# Fitting a two-helix minibinder to a DUF6968 protein

The surface this binder covers runs from a hydrophobic helix face across a neighbouring strand and loops, with charged side chains around its rim. It belongs to a DUF6968 domain-containing protein from Niastella, and the sequence may be just one domain.

Target: MRTYIAERTLYLKNADEEVKEVNLGIGQPYYREEGNWACPIQLIGLFENLSDVPGEDSFQALMLAQNLARTLLNALVEKGWSVYCFEDKEVDVDTLFKVGI

Starting binder, 72 residues: NRKERRLERYERFKKAIEKFAEELYEAFVEIVEELNGGDDDEEEDEEMFEELDEFIEYMEESFEEWFELQNQ

Modelled complex:
Amino acid sequence: MRTYIAERTLYLKNADEEVKEVNLGIGQPYYREEGNWACPIQLIGLFENLSDVPGEDSFQALMLAQNLARTLLNALVEKGWSVYCFEDKEVDVDTLFKVGI
Amino acid sequence: NRKERRLERYERFKKAIEKFAEELYEAFVEIVEELNGGDDDEEEDEEMFEELDEFIEYMEESFEEWFELQNQ
Repeated sequence: MRTYIAERTLYLKNADEEVKEVNLGIGQPYYREEGNWACPIQLIGLFENLSDVPGEDSFQALMLAQNLARTLLNALVEKGWSVYCFEDKEVDVDTLFKVGI
Repeated sequence: NRKERRLERYERFKKAIEKFAEELYEAFVEIVEELNGGDDDEEEDEEMFEELDEFIEYMEESFEEWFELQNQ
């Protein structure tokens, strides 16, 4: 079991009106024996296994993991899925990855 | 020497990116098969893989930029 440092629940709706509950998780960046950092990422409910995202340092690994999550969700939106941050509140994917203005 | 160690680090990180990319594409193939019901629609799949290609390119460019800053 991996430990999350951040997580949130999303609801994805496809073209057939099926709704999936998806848990987005970002884990703690760690240093690999191979000599690079890595950051765990999970989209439970969609992907069974996602490889940890490599980075040159822990900061980069963390930033790239968040960017990967945004990228994967945007790819699903291009296939016609809609993303909800509550069961009744559709959101734009890029808004999920913005801090309040 | 110091130059050789930097080159070794660079090569190891490039290898890590390549391995990550292979694994990411494998995971995406599984999702694509689920979405298509086992049907091969190369045109729709290309759009999804383009997003992944752009992410990998972004990752490589970020690394190259960081590596060059360390060499100044």

All structures and binding effects here are computed predictions, not measurements. Each variant makes substitutions in the binder and is compared with the baseline, the best design so far.

## F to H at position 13, F to M at position 20

Problem: What happens when helix 1 gives up two phenylalanines?

Solution: The pair is predicted to be very harmful. Binder F13 lay against target N36 and P54 through E56, and binder F20 against target S51 through P54 and L68. No reliable bound arrangement remains, suggesting that at least one ring anchors the helix.

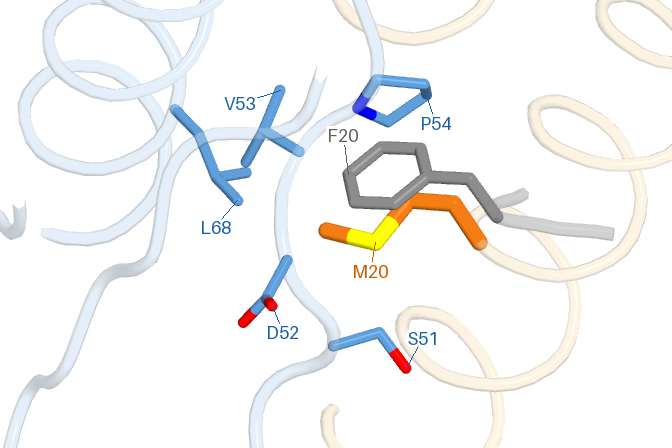
F to M at position 20 near target S51 through P54 and L68, with the old side chain gray, the new orange and target residues blue. Dashes in these pictures mark polar contacts in a single prediction; the discussion ignores those that don't recur across predictions.

## E to Y at position 34, L to Q at position 35

Problem: How do these neighbours fare at the end of helix 1?

Solution: They are predicted to be harmful. Tyrosine cannot keep glutamate's salt bridge to target K20, and glutamine retains only target W81, where leucine also met K79.

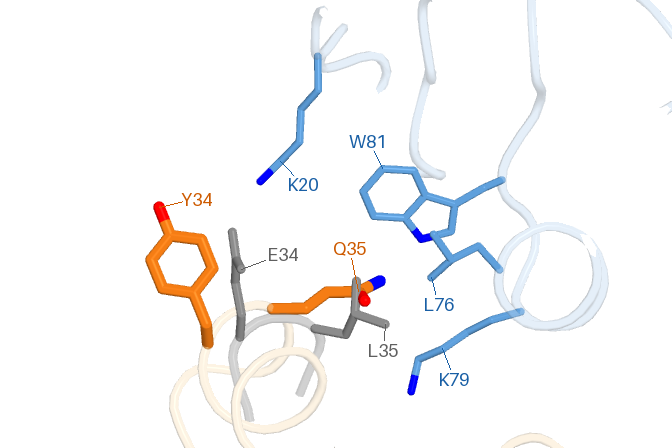
E to Y at position 34 and L to Q at position 35, near target K20, K79 and W81.

## E to L at position 51, S to T at position 62, W to R at position 66

Problem: What does rearranging charge along helix 2 do?

Solution: This variant is predicted to be helpful and becomes the baseline. Leucine removes a negative charge near target E78 and adds N74 to the A75 contact. Arginine keeps tryptophan's packing on target E56 while forming salt bridges with E56 and D57. Position 62 still only grazes target Q60. Better charge matching plausibly explains the shared gain.

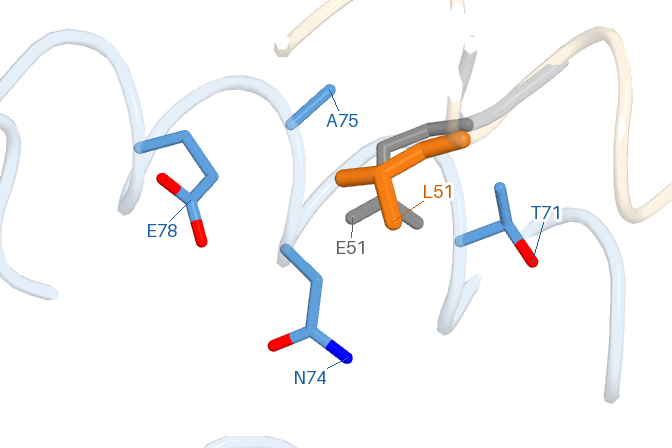
E to L at position 51, near target N74, A75 and E78.

## L to A at position 52, M to L at position 59

Problem: Can helix 2 take shorter hydrophobic side chains?

Solution: The prediction is strongly harmful. Alanine drops faint contacts with target T71 and L72, while leucine keeps L64 but misses P54, which methionine reached. Binder F28 and L51 also lose contacts, suggesting a wider shift.

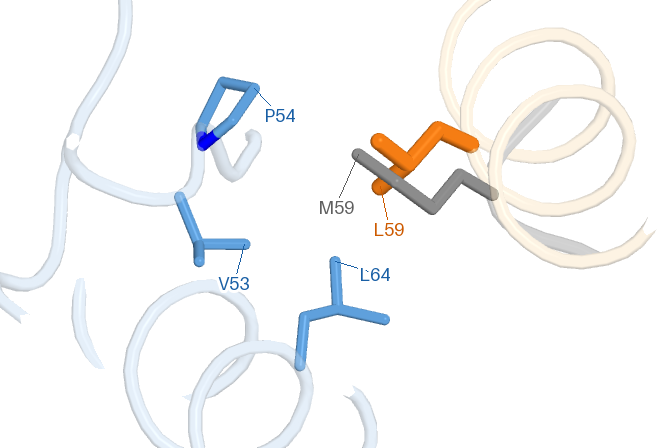
M to L at position 59, near target P54 and L64.

## F to Y at position 13, I to F at position 31, F to D at position 63, R to N at position 66

Problem: What follows from changing both helices together?

Solution: The set is predicted to be harmless, without gain, so the baseline stays. Tyrosine adds a hydrogen bond to target Q60, and phenylalanine reaches target L76. These may offset aspartate's repulsion from target E56 and the loss of arginine's salt bridges.

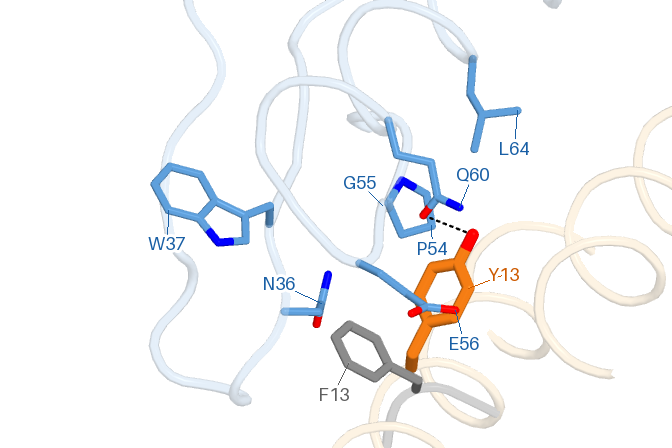
F to Y at position 13, near target P54, E56 and Q60.

## R to K at position 9, F to A at position 55, Y to F at position 58

Problem: How much do these side chains' sizes matter?

Solution: Trimming them is predicted to be very harmful. Binder F55 covered target L64, N67 and L68, whereas alanine meets only T71. Position 58 loosens from target L64, and position 9 had little contact to lose. Uncovering the target's leucines is the likely cost.

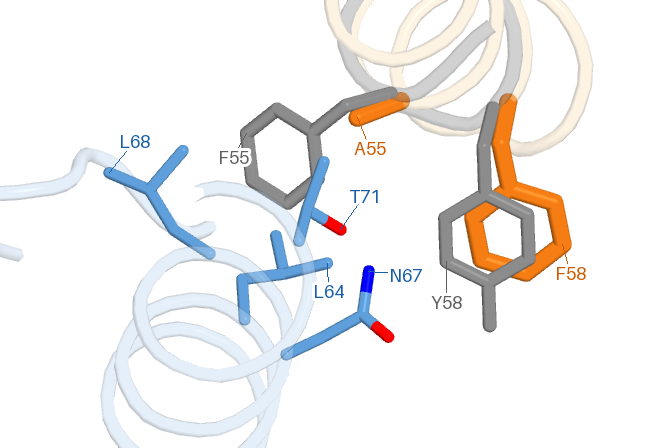
F to A at position 55 and Y to F at position 58, near target L64, N67 and L68.

## R to Y at position 12, D to E at position 45, F to T at position 55

Problem: What if the substitutions include a small polar residue midway along helix 2?

Solution: A strongly harmful effect is predicted. Threonine hydrogen-bonds to target T71 but abandons the patch phenylalanine covered. Position 12 also loses its hydrogen bond to the target E34 backbone, and position 45 its salt bridge to target K79.

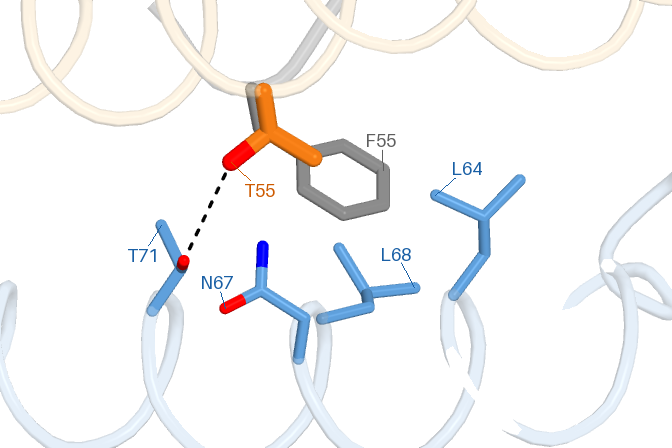
F to T at position 55, near target L64, L68 and T71.

## R to G at position 9, F to L at position 20, E to V at position 23, R to H at position 66

Problem: How does the binder respond to smaller side chains here?

Solution: These are predicted to be very harmful, leaving no dependable model of the complex. Binder F20's ring, E23's hydrogen bond to target S51 and R66's salt bridges all go, and glycine may weaken the helix.

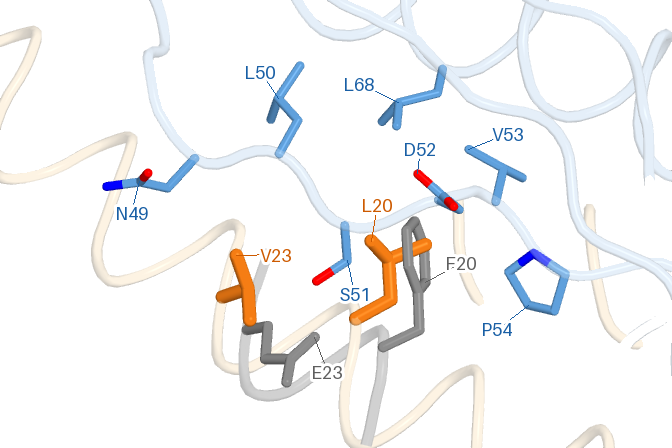
F to L at position 20 and E to V at position 23, near target S51 through P54.

## F to W at position 49, E to F at position 60

Problem: What do larger aromatic groups do in helix 2?

Solution: They are predicted to be harmless but are not kept. Neither position holds a lasting target contact before or after.

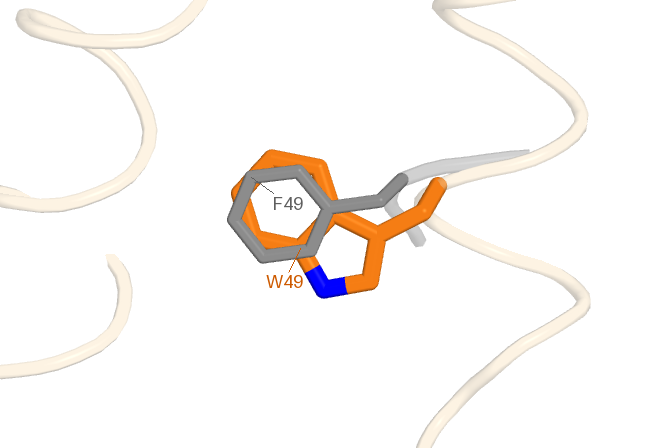
F to W at position 49, with no target residue close enough to draw.

## L to V at position 24, Y to S at position 58, R to Q at position 66

Problem: What is the effect of shortening side chains on both helices?

Solution: The modelled effect is harmful. Valine still meets target L68, but serine leaves L64 and glutamine forfeits the salt bridges. Since an earlier variant tolerated losing those bridges, reduced packing may matter more.

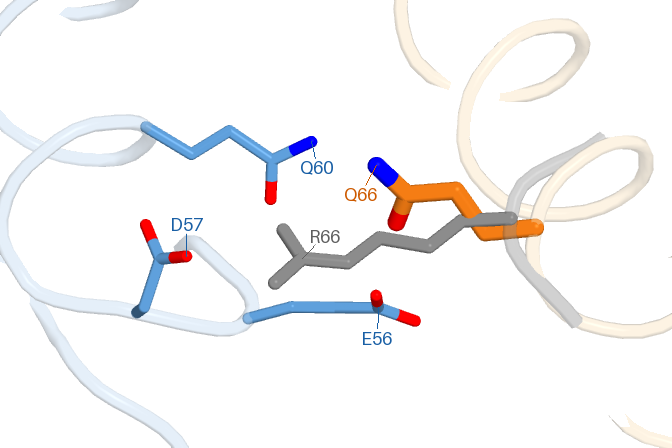
R to Q at position 66, near target E56, D57 and Q60.

## F to L at position 28, I to V at position 31, E to D at position 44

Problem: What comes of three conservative substitutions?

Solution: Together they are predicted to be harmless, and the baseline stands. Leucine keeps target F47 but releases L72 and A75, valine holds L46 and F47, and aspartate loses the K79 salt bridge. The contacts do not explain why this costs so little.

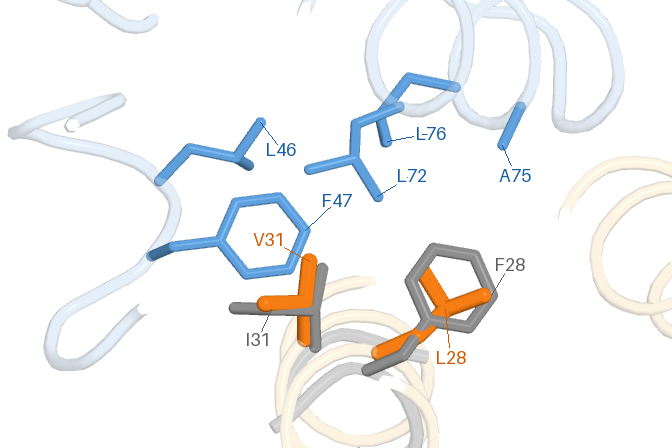
F to L at position 28 and I to V at position 31, near target L46, F47 and L72.

## E to M at position 47, L to I at position 51, F to Y at position 63

Problem: How does helix 2 take one less charge and two close analogues?

Solution: The combination is predicted to be harmful. Methionine removes repulsion from target E78, isoleucine trades target N74 for E78, and position 63 stays on target E56. Isoleucine's lower helix propensity may contribute, but the contacts give no clear cause.

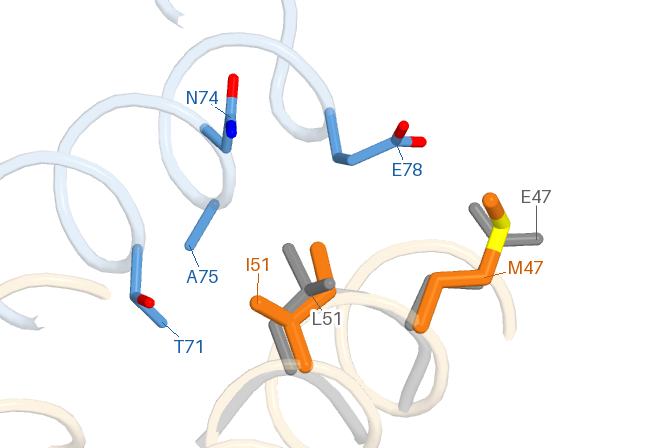
E to M at position 47 and L to I at position 51, near target N74, A75 and E78.

## L to N at position 24, A to S at position 27

Problem: What does added polarity do midway along helix 1?

Solution: It is predicted to be very harmful, with no trustworthy docking left. Leucine rested on target L68 and alanine on F47. Burying polar groups there, especially asparagine, probably costs hydration without repayment.

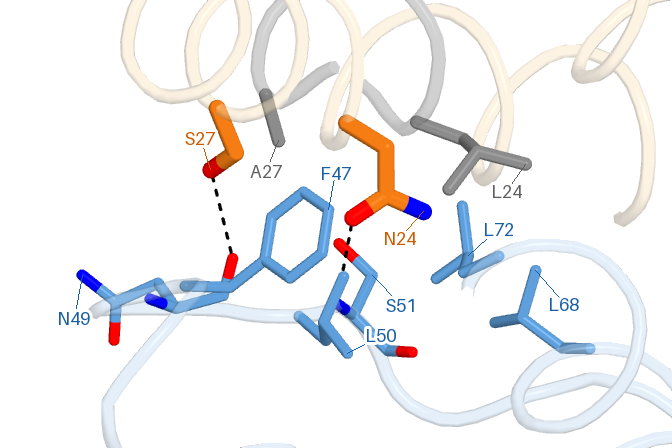
L to N at position 24 and A to S at position 27, near target F47 and L68.

## F to A at position 13, F to Q at position 28

Problem: How does helix 1 fare without this pair of rings?

Solution: Their removal is predicted to be harmful. Alanine loses target N36, G55 and E56, while glutamine merely brushes F47, leaving L72 and A75. Both sites probably need some hydrophobic bulk.

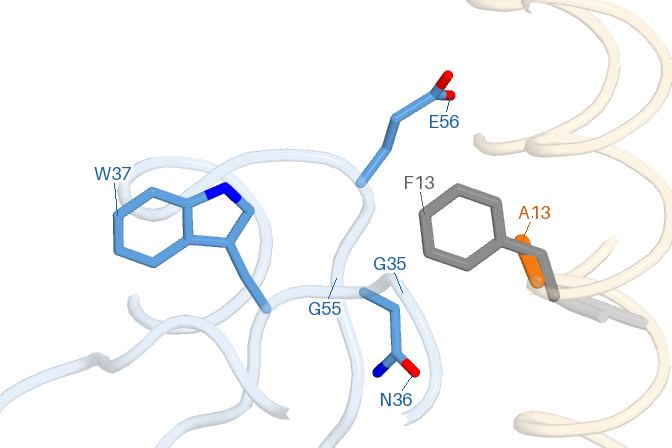
F to A at position 13, near target N36, G55 and E56.

## F to M at position 20, A to F at position 27

Problem: What if a ring moves two turns along helix 1?

Solution: The move is predicted to be very harmful. The new ring adds target N49 and L50 to F47, but methionine misses D52 and L68, and binder F13 loses contacts. Every variant replacing binder F20 fares badly, though none isolates it.

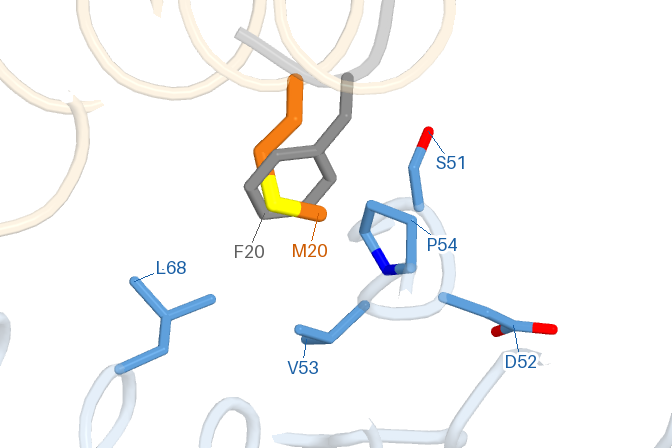
F to M at position 20, near target S51 through P54 and L68.

## A to E at position 27, I to L at position 31

Problem: What do an acid and an isomer do in helix 1?

Solution: Predicted to be helpful, they enter the baseline. Glutamate keeps target F47 and reaches N49, perhaps packing its carbon stem while its charge stays hydrated. Leucine retains target L46 and F47 and generally suits helices better than isoleucine.

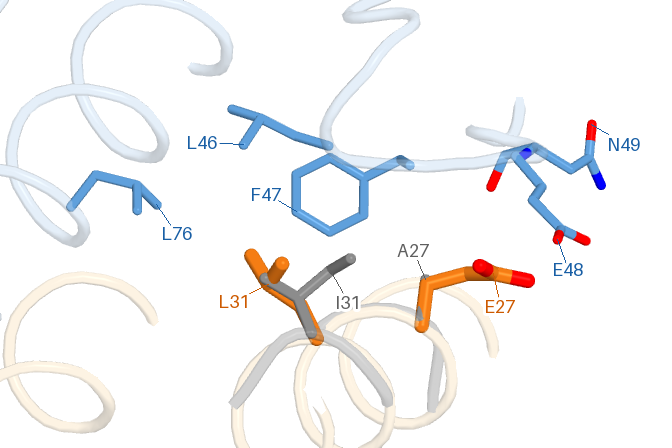
A to E at position 27 and I to L at position 31, near target L46, F47 and N49.

## F to I at position 13, E to A at position 47

Problem: What results from shedding a ring and a charge?

Solution: The pair is predicted to be harmless and is not adopted. Isoleucine keeps only target E56, while alanine removes repulsion from target E78. The effects may cancel.

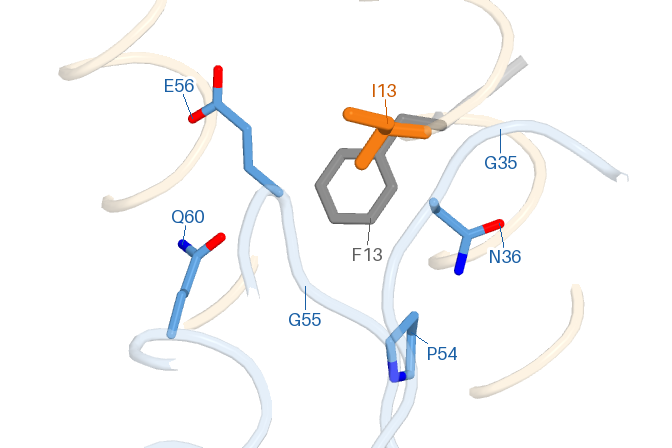
F to I at position 13, near target N36, P54 and E56.

## E to A at position 47, L to V at position 52, F to N at position 63, N to L at position 71

Problem: How do four substitutions along helix 2 combine?

Solution: They are predicted to be helpful and are carried forward. Alanine touches target E78 without glutamate's repulsion. Position 52 stays marginal, asparagine loosens from target E56, and position 71 remains without steady contact. Charge relief is plausible, but no substitution can claim the credit alone.

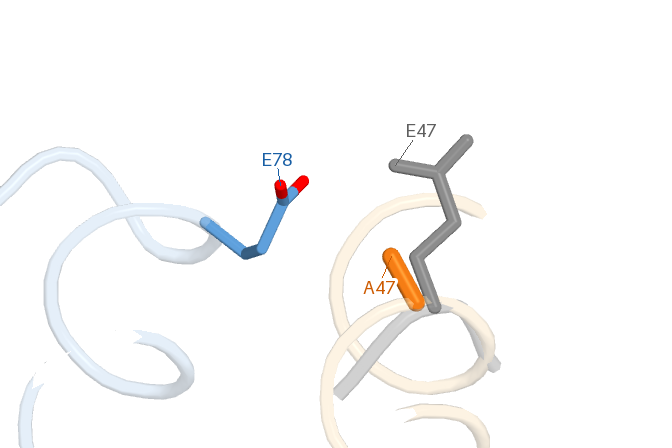
E to A at position 47, near target E78.

## What this target wants

That last variant is the best overall, with a confidently modelled interface and predicted binding far better than the start.

Final binder: NRKERRLERYERFKKAIEKFAEELYEEFVELVEELNGGDDDEEEDEAMFELVDEFIEYMEETNEERFELQLQ

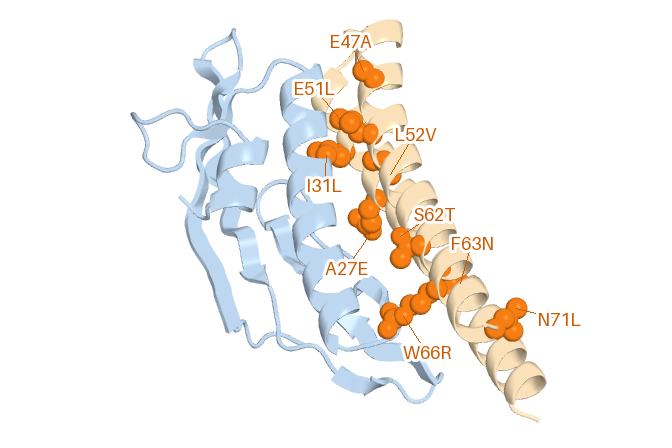
The final complex, with the target pale blue, the binder pale orange and side chains differing from the start as orange spheres.

The predictions favor a hydrophobic centre: binder F20 over target S51 through P54 and L68, F55 and Y58 on target L64, L24 on target L68, and M59 reaching target P54. Binder positions 13, 28 and 31 appear to accept several sizeable, largely hydrophobic side chains.

At the rim, they favor binder E27 near target N49, L35 on target W81, uncharged positions 47 and 51 near target E78, acids facing target K20 and K79, and R66 beside target E56 and D57, although that arginine appears replaceable.

They argue against shrinking the central rings, putting a polar group at binder position 24, or adding bulk where it cannot reach the target.